Scientist: This site on phosphopantetheine adenylyltransferase from Gammaproteobacteria combines an exposed strand edge, greasy patches and charged side chains. How can an 82-residue minibinder cover the grease while satisfying the polar groups it takes away from water?

The target: MSEAKHVRAAYTGTFDPITNGHADVIRRAAGMFSELIVAVASNSSKKSIFDHAERVELAQLALADVDNVTVMSAQGLIVDFARKHGVAVLVRGVRGVGDYEYEKQMAVMNRHLAPEIETVLLAPSPEYAHISSTLVREIAFLDGRITGLVPEVVAKRLHEKTSG

The starting binder: MKYPIVVIILYHSKERGEAIAEHIIERMKDYNVVIFLIEDDDAFIEFLDDGSIYLNKDGKRKLLFDKETREKHVIKLKKVVN

Modelled complex:
């Protein structure tokens, strides 16, 4: 019988913005591992609503109630971040075939760069399977209702940005 | 009554993948968790809107859980090797 091992994982993403789909997967990952780092990547699309610092802050606020989660800025290769922070497992959410293919390609590349780091993919709860940052940004640009798609703090901050 | 939490471990080392699975199982004893350990580059997991789960490998689709299996049964923690 193996002893319980301390396992630190990281969930990476741009979080532009963090959605209820992200939060669902992150909360479940936090239950699966001893510690979970939420690594906010500096790279984002041209359609970014929030700058990097804002995306980090919003993720911190959205996840403040999760005791074993730490939100950090991440730049460069995620495997370098993982090695620096003692991360053994990279976690990502997958909603469908397209996400799986992309995440598998990234896992293969990461394996080449850092073979000691393994990848875990989590399926979302069915109720969150359709939510993406892209969808949220598009609805917000069309002045649509985003309640229920994003954490409350994100909804407030989006309203402030779009209302002036 | 609740849907299982589906975990896919894309491992490089089978030993590490199995150790990660055991870690998750120990921490998630009170939950319904299904774990797929996958090494193959051409395999992927498909989640349909009706709740069914398929493994796709080498152009072939294999049903892992149908809608009724996921809805009717509390699925205890399982380790599934692809």

Colleague: Every structure and effect here is predicted, and none is measured. The binder's first strand pairs with target T119 to A123, its first helix covers target M32 and F33, and its third strand lies near target Y100. Each trial modifies the template, meaning the best design so far.

Scientist: Do Y to W at position 3, I to L at 5, I to M at 9 and I to V at 45 compromise binding?

Colleague: Yes, they are predicted to. Binder W3 adds target S125 to its P126 contact, L5 adds target M32 to R28, M9 keeps target V120, and V45 moves against target Y100. Binder L10 loses target T119, so the gains may come at the expense of the strand's fit.

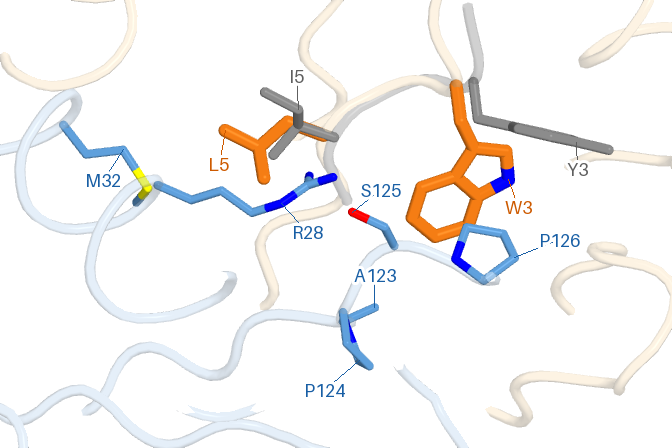
Y to W at 3 and I to L at 5 near target R28, M32 and P126, with old side chains gray, new ones orange and the target blue. These views use one predicted model apiece and draw its polar contacts as dashes; only those that persist from model to model count as bonds in the text.

Scientist: How would you classify the effect of L to I at position 10, H to N at 12, E to Q at 39 and K to D at 76?

Colleague: Predicted binding increases, and this becomes the template. In the loop, binder N12 keeps histidine's backbone bond to target E118 and adds hydrogen bonds to target R111 and the P115 and I117 backbone. An amide, both donor and acceptor, plausibly suits this polar corner. Binder I10 stays paired while gaining target A107 and leaving Y100. Binder Q39 is peripheral and D76 makes no lasting contact.

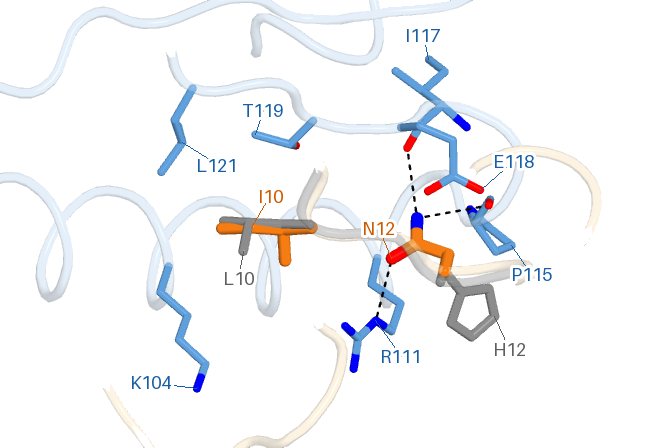
L to I at 10 and H to N at 12 near target K104, R111, P115 and E118.

Scientist: Does the variant with Y to R at position 11 and S to Y at 13 lose affinity?

Colleague: Yes, in the prediction. Binder position 11 only grazes the target either way. Binder Y13 rests on target P115 but gives up serine's backbone hydrogen bond to target E118, perhaps a poor exchange.

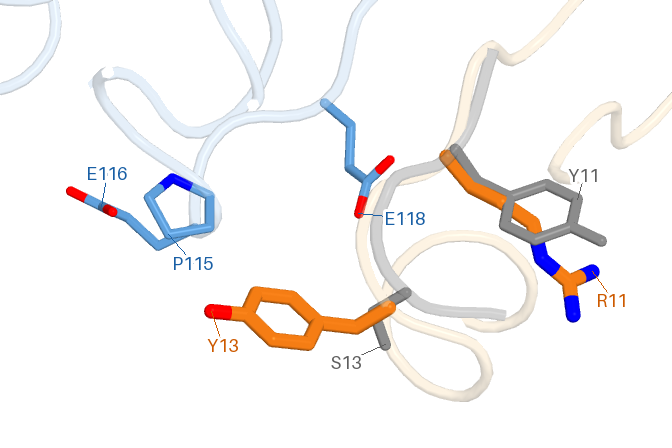
Y to R at 11 and S to Y at 13 near target P115 and E118.

Scientist: Would I to H at position 10, I to F at 20, I to M at 24 and D to W at 40 change binding?

Colleague: Yes, it is predicted to be far weaker, with no reliable placement of the binder. In the template, binder I10, I20 and I24 cover target L121, V89 and M32 respectively. Polarity or altered bulk could spoil that fit, but no single replacement can be blamed.

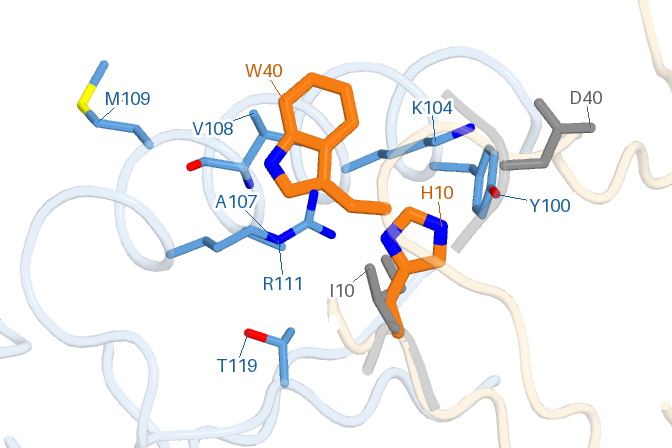
I to H at 10 and D to W at 40, laid onto the template's pose near target K104, A107 and R111.

Scientist: Are R to F at position 16 and E to R at 26 tolerated?

Colleague: No, predicted affinity falls. From the helix, binder R16 forms a salt bridge with target E118 and hydrogen bonds to the target P115 and E116 backbone. Phenylalanine still touches E118 but can supply neither charge nor donors. Binder R26 merely brushes target K5.

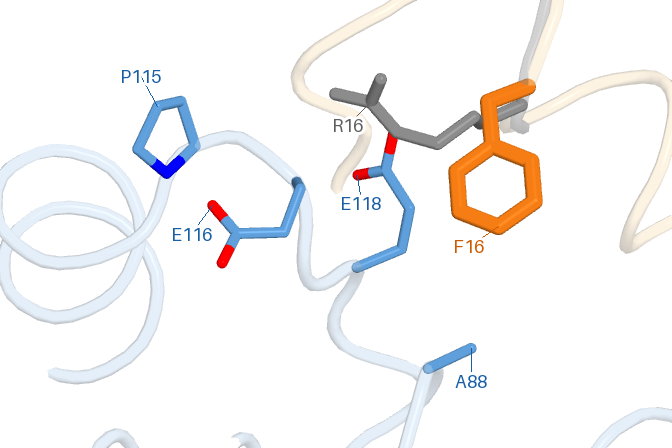
R to F at 16 near target P115, E116 and E118.

Scientist: Do N to H at position 12 and Q to E at 39 compromise binding relative to the template?

Colleague: Yes, the modelled binding weakens. Restoring histidine removes the hydrogen bonds to target R111, P115 and I117, while binder position 39 stays marginal. That points toward asparagine, although the two replacements are not separated.

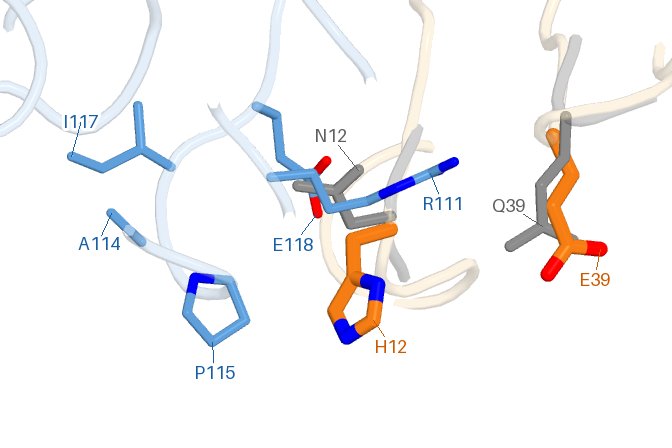
N to H at 12 and Q to E at 39 near target R111, P115 and I117.

Scientist: With I to L at position 5 and S to G at 13, is binding increased, decreased or unchanged?

Colleague: Decreased, by prediction. Binder L5 sits closer to target R28, G13 keeps the backbone bond to target E118, and I45 loses target Y100. These contacts explain little, though glycine might loosen the loop.

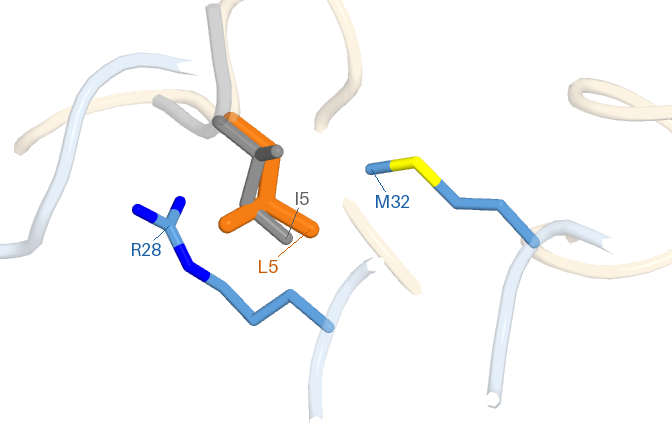
I to L at 5 near target R28 and M32.

Scientist: Does the variant with R to H at position 16 and F to A at 47 lose affinity?

Colleague: Yes, a loss is expected. Shorter and mostly neutral, binder H16 lacks arginine's salt bridge and hydrogen bonds. On the third strand, A47 abandons the ring's contacts with target V94, G96 and Y100. Either could matter.

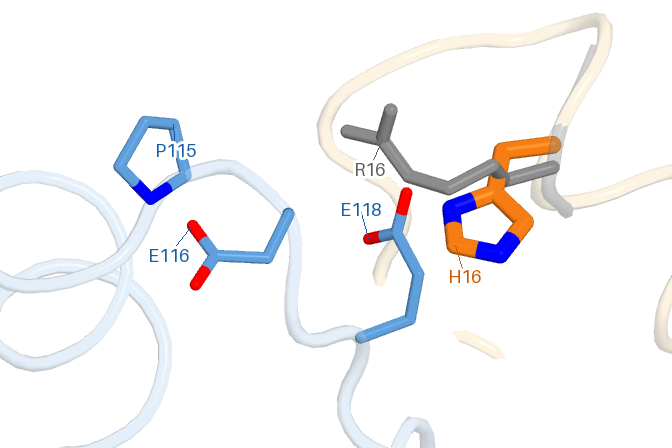
R to H at 16 near target P115, E116 and E118.

Scientist: Would binding differ with V to A at position 6, R to K at 16, I to V at 24 and R to L at 27?

Colleague: Yes, it is computed to be much weaker, and the pose is uncertain. Lysine keeps the charge but has less reach. Leucine lacks the donors that binder R27 offers the target G31 and F33 backbone, and valine may cover target M32 less well than binder I24. These explanations remain tentative.

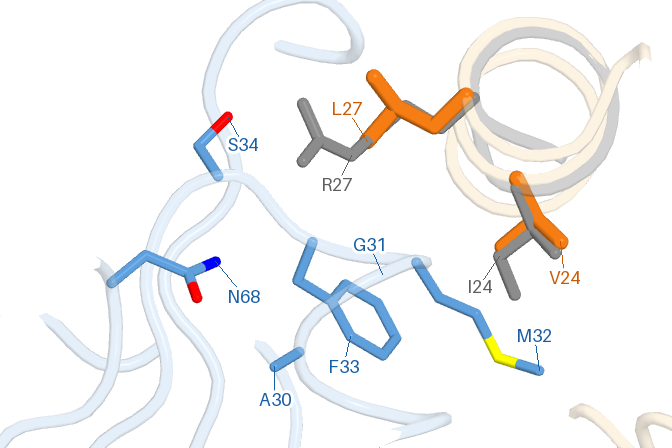
R to L at 27 and I to V at 24 near target G31, M32 and F33.

Scientist: Are S to H at position 13 and R to H at 16 tolerated without loss of affinity?

Colleague: No, modelled affinity drops. Binder H13 preserves the backbone bond to target E118, but H16 again lacks arginine's polar network. With binder F47 intact this time, that network looks important.

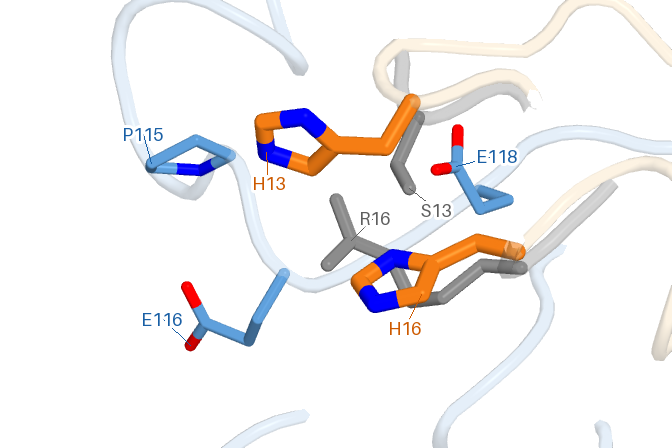
R to H at 16 and S to H at 13 near target E116 and E118.

Scientist: Do I to V at position 38 and F to R at 44 compromise binding?

Colleague: No, the prediction roughly matches the template, which stays. Binder R44 exchanges the ring's contacts with target V97 and Y100 for a salt bridge to target E101, possibly an even trade. Binder position 38 still just skims target Y100.

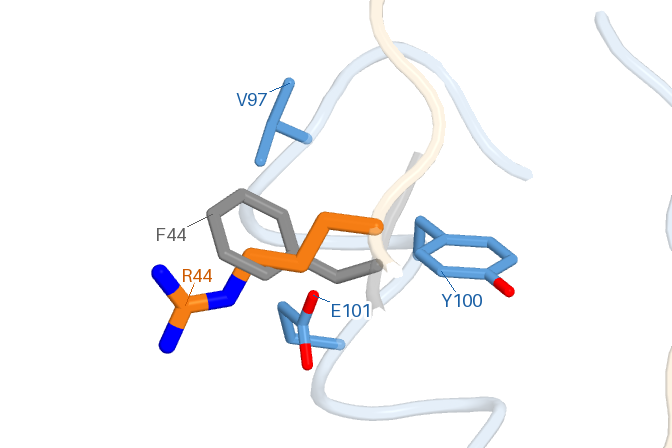
F to R at 44 near target V97, Y100 and E101.

Scientist: How would you classify I to T at position 10, D to H at 41, A to E at 43 and I to W at 45?

Colleague: Predicted binding decreases. Binder T10 stays paired with target T119 and adds a hydrogen bond, but no longer covers target K104, A107 and L121. Binder H41 loses the salt bridge to target R111, E43 loses a backbone bond to target K104, and W45 hardly meets target Y100. Lost nonpolar burial may be part of the cost.

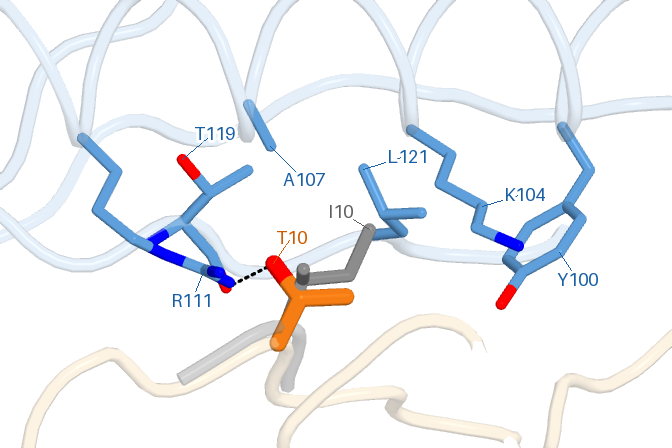
I to T at 10 near target K104, A107, T119 and L121.

Scientist: Does the variant with V to P at position 6, D to E at 41 and F to S at 44 lose affinity?

Colleague: No, it gains predicted affinity and becomes the template. Binder P6 remains at the margin, E41 swaps the target R111 salt bridge for a backbone bond to target K104, and S44 touches target Y100 but not V97. Elsewhere, binder Q39 bonds to target R111 and F47 reaches target A123, so the binder may simply seat better.

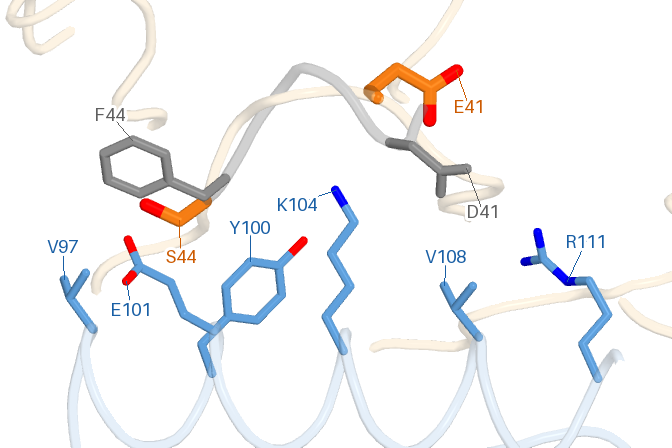
F to S at 44 and D to E at 41 near target Y100, K104 and R111.

Scientist: Would I to V at position 8 and H to M at 23 leave it binding any differently?

Colleague: Essentially no differently in the prediction, so the template stays. Binder V8 loses target Y100 but remains paired with target L121. Binder M23 gives up a hydrogen bond to the target A4 backbone, keeps target V7 and F33, and adds K5. The main contacts survive, which may explain the tolerance.

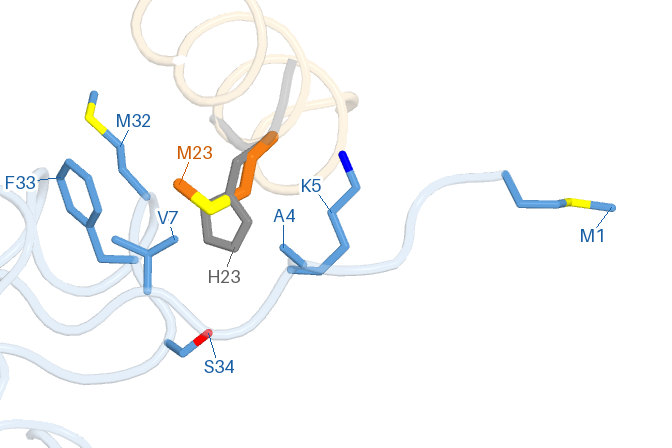
H to M at 23 near target K5, V7 and F33.

Scientist: Are Y to S at position 11, N to R at 12 and D to F at 40 tolerated?

Colleague: No, affinity is predicted to suffer. Binder S11 bonds to target E118 and F40 finds target A107 and V108. However, R12 loses asparagine's hydrogen bonds and puts positive charge beside target R111, while binder S13 lets go of target E118. The disrupted loop probably outweighs the gains.

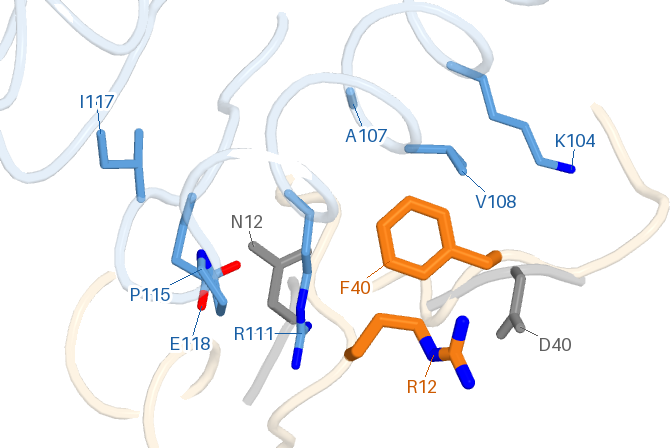
N to R at 12 and D to F at 40 near target A107, R111 and E118.

Scientist: Do Y to W at position 11 and A to I at 43 compromise binding?

Colleague: No, they are a predicted improvement and enter the template. Both positions lose backbone bonds, to target R111 and Y100 respectively, and contact the target only faintly. Binder F47 gains a backbone bond with target G96 and D49 meets target A129, so the benefit may be indirect.

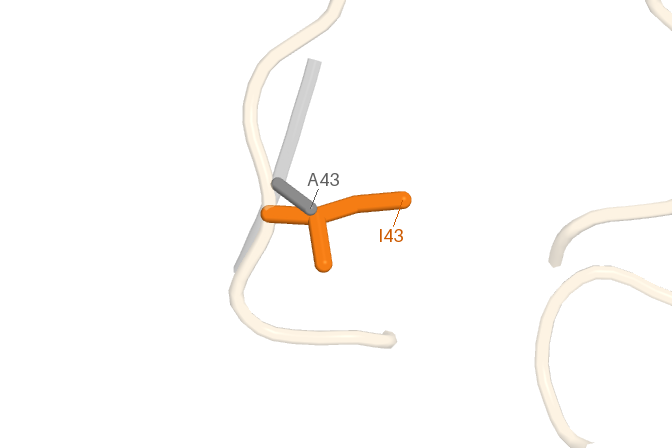
A to I at 43, with no target residue close enough to be drawn.

Scientist: How would you classify I to T at position 38 and E to G at 71?

Colleague: Computed binding increases, and both are carried forward. Binder position 38 only skims target Y100 before and after, and 71 stays out of the interface. Binder N12 regains target P115, while I9 and D49 lose contacts. None of this clearly explains the gain.

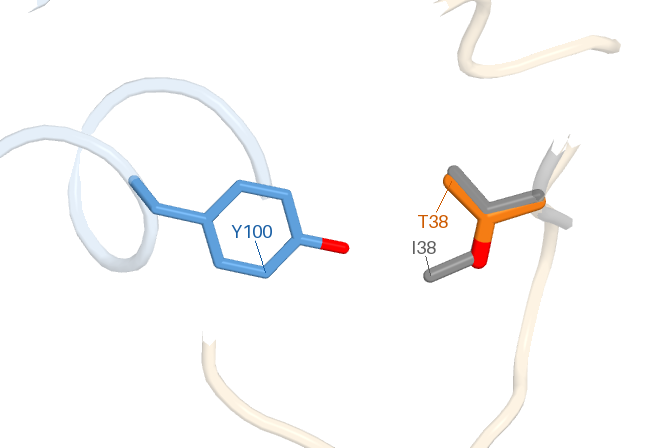
I to T at 38 near target Y100.

Scientist: Does the variant with V to L at position 7, I to L at 20, I to V at 45 and F to S at 47 lose affinity?

Colleague: Yes, the predicted loss is large. Binder L7 shifts from target L122 to V120, L20 keeps its partners, V45 draws back from target Y100, and S47 loses target V94, G96 and A123. Binder S13 and R16 lose contacts too, suggesting a disturbance across the interface.

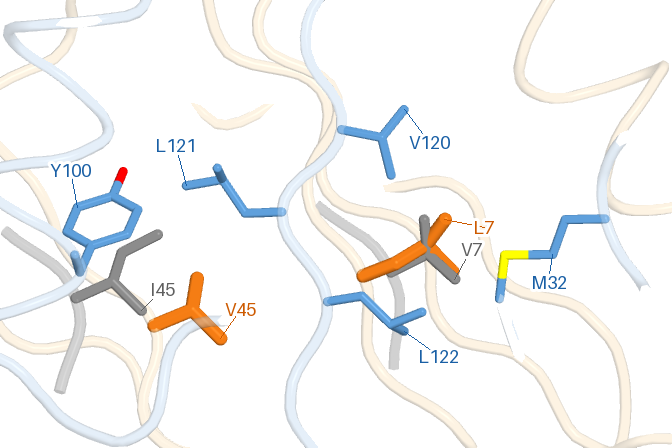
V to L at 7 and I to V at 45 near target M32, Y100, V120 and L122.

Scientist: Which design comes out best overall?

Colleague: The template from trial 17, which also carries the replacements from trials 2, 13 and 16. It is predicted to bind far better than the start, with a confidently modelled interface.

Its sequence: MKYPIPVIIIWNSKERGEAIAEHIIERMKDYNVVIFLTQDEDISIEFLDDGSIYLNKDGKRKLLFDKETRGKHVIDLKKVVN

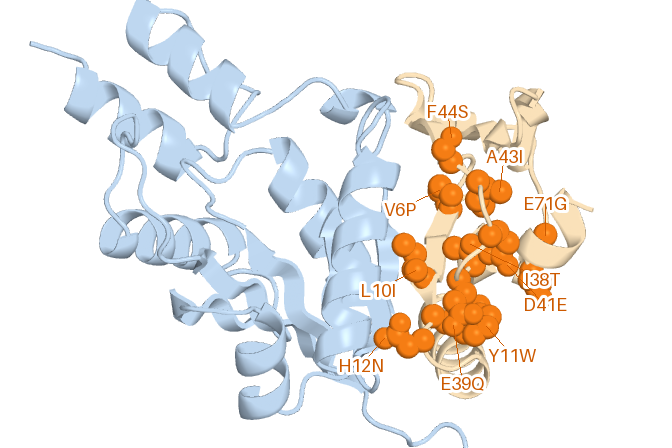
The whole final complex, with the target pale blue, the binder pale orange and side chains that differ from the start as orange spheres.

Scientist: What does this target want from a binder?

Colleague: The predictions favor a strand paired through binder positions 8 and 10 with target L121 and T119, using branched nonpolar side chains. They favor a small amide at binder position 12 beside target R111, serine at 13, and arginine at 16 for target E118 and the nearby backbone. Nonpolar binder V7, I20, I24 and M28 cover the patch around target M32, F33 and V89, with binder R27 bonding along its rim. Binder I45 and F47 cover target Y100 and V94, while 23 and 44 appear more flexible in what they accept.

Since replacements came in groups, these preferences are inferences. The predictions argue against polar residues at binder position 10, bulk at 12, replacing R16, shrinking F47, or adding contacts at the expense of the loop's hydrogen bonds.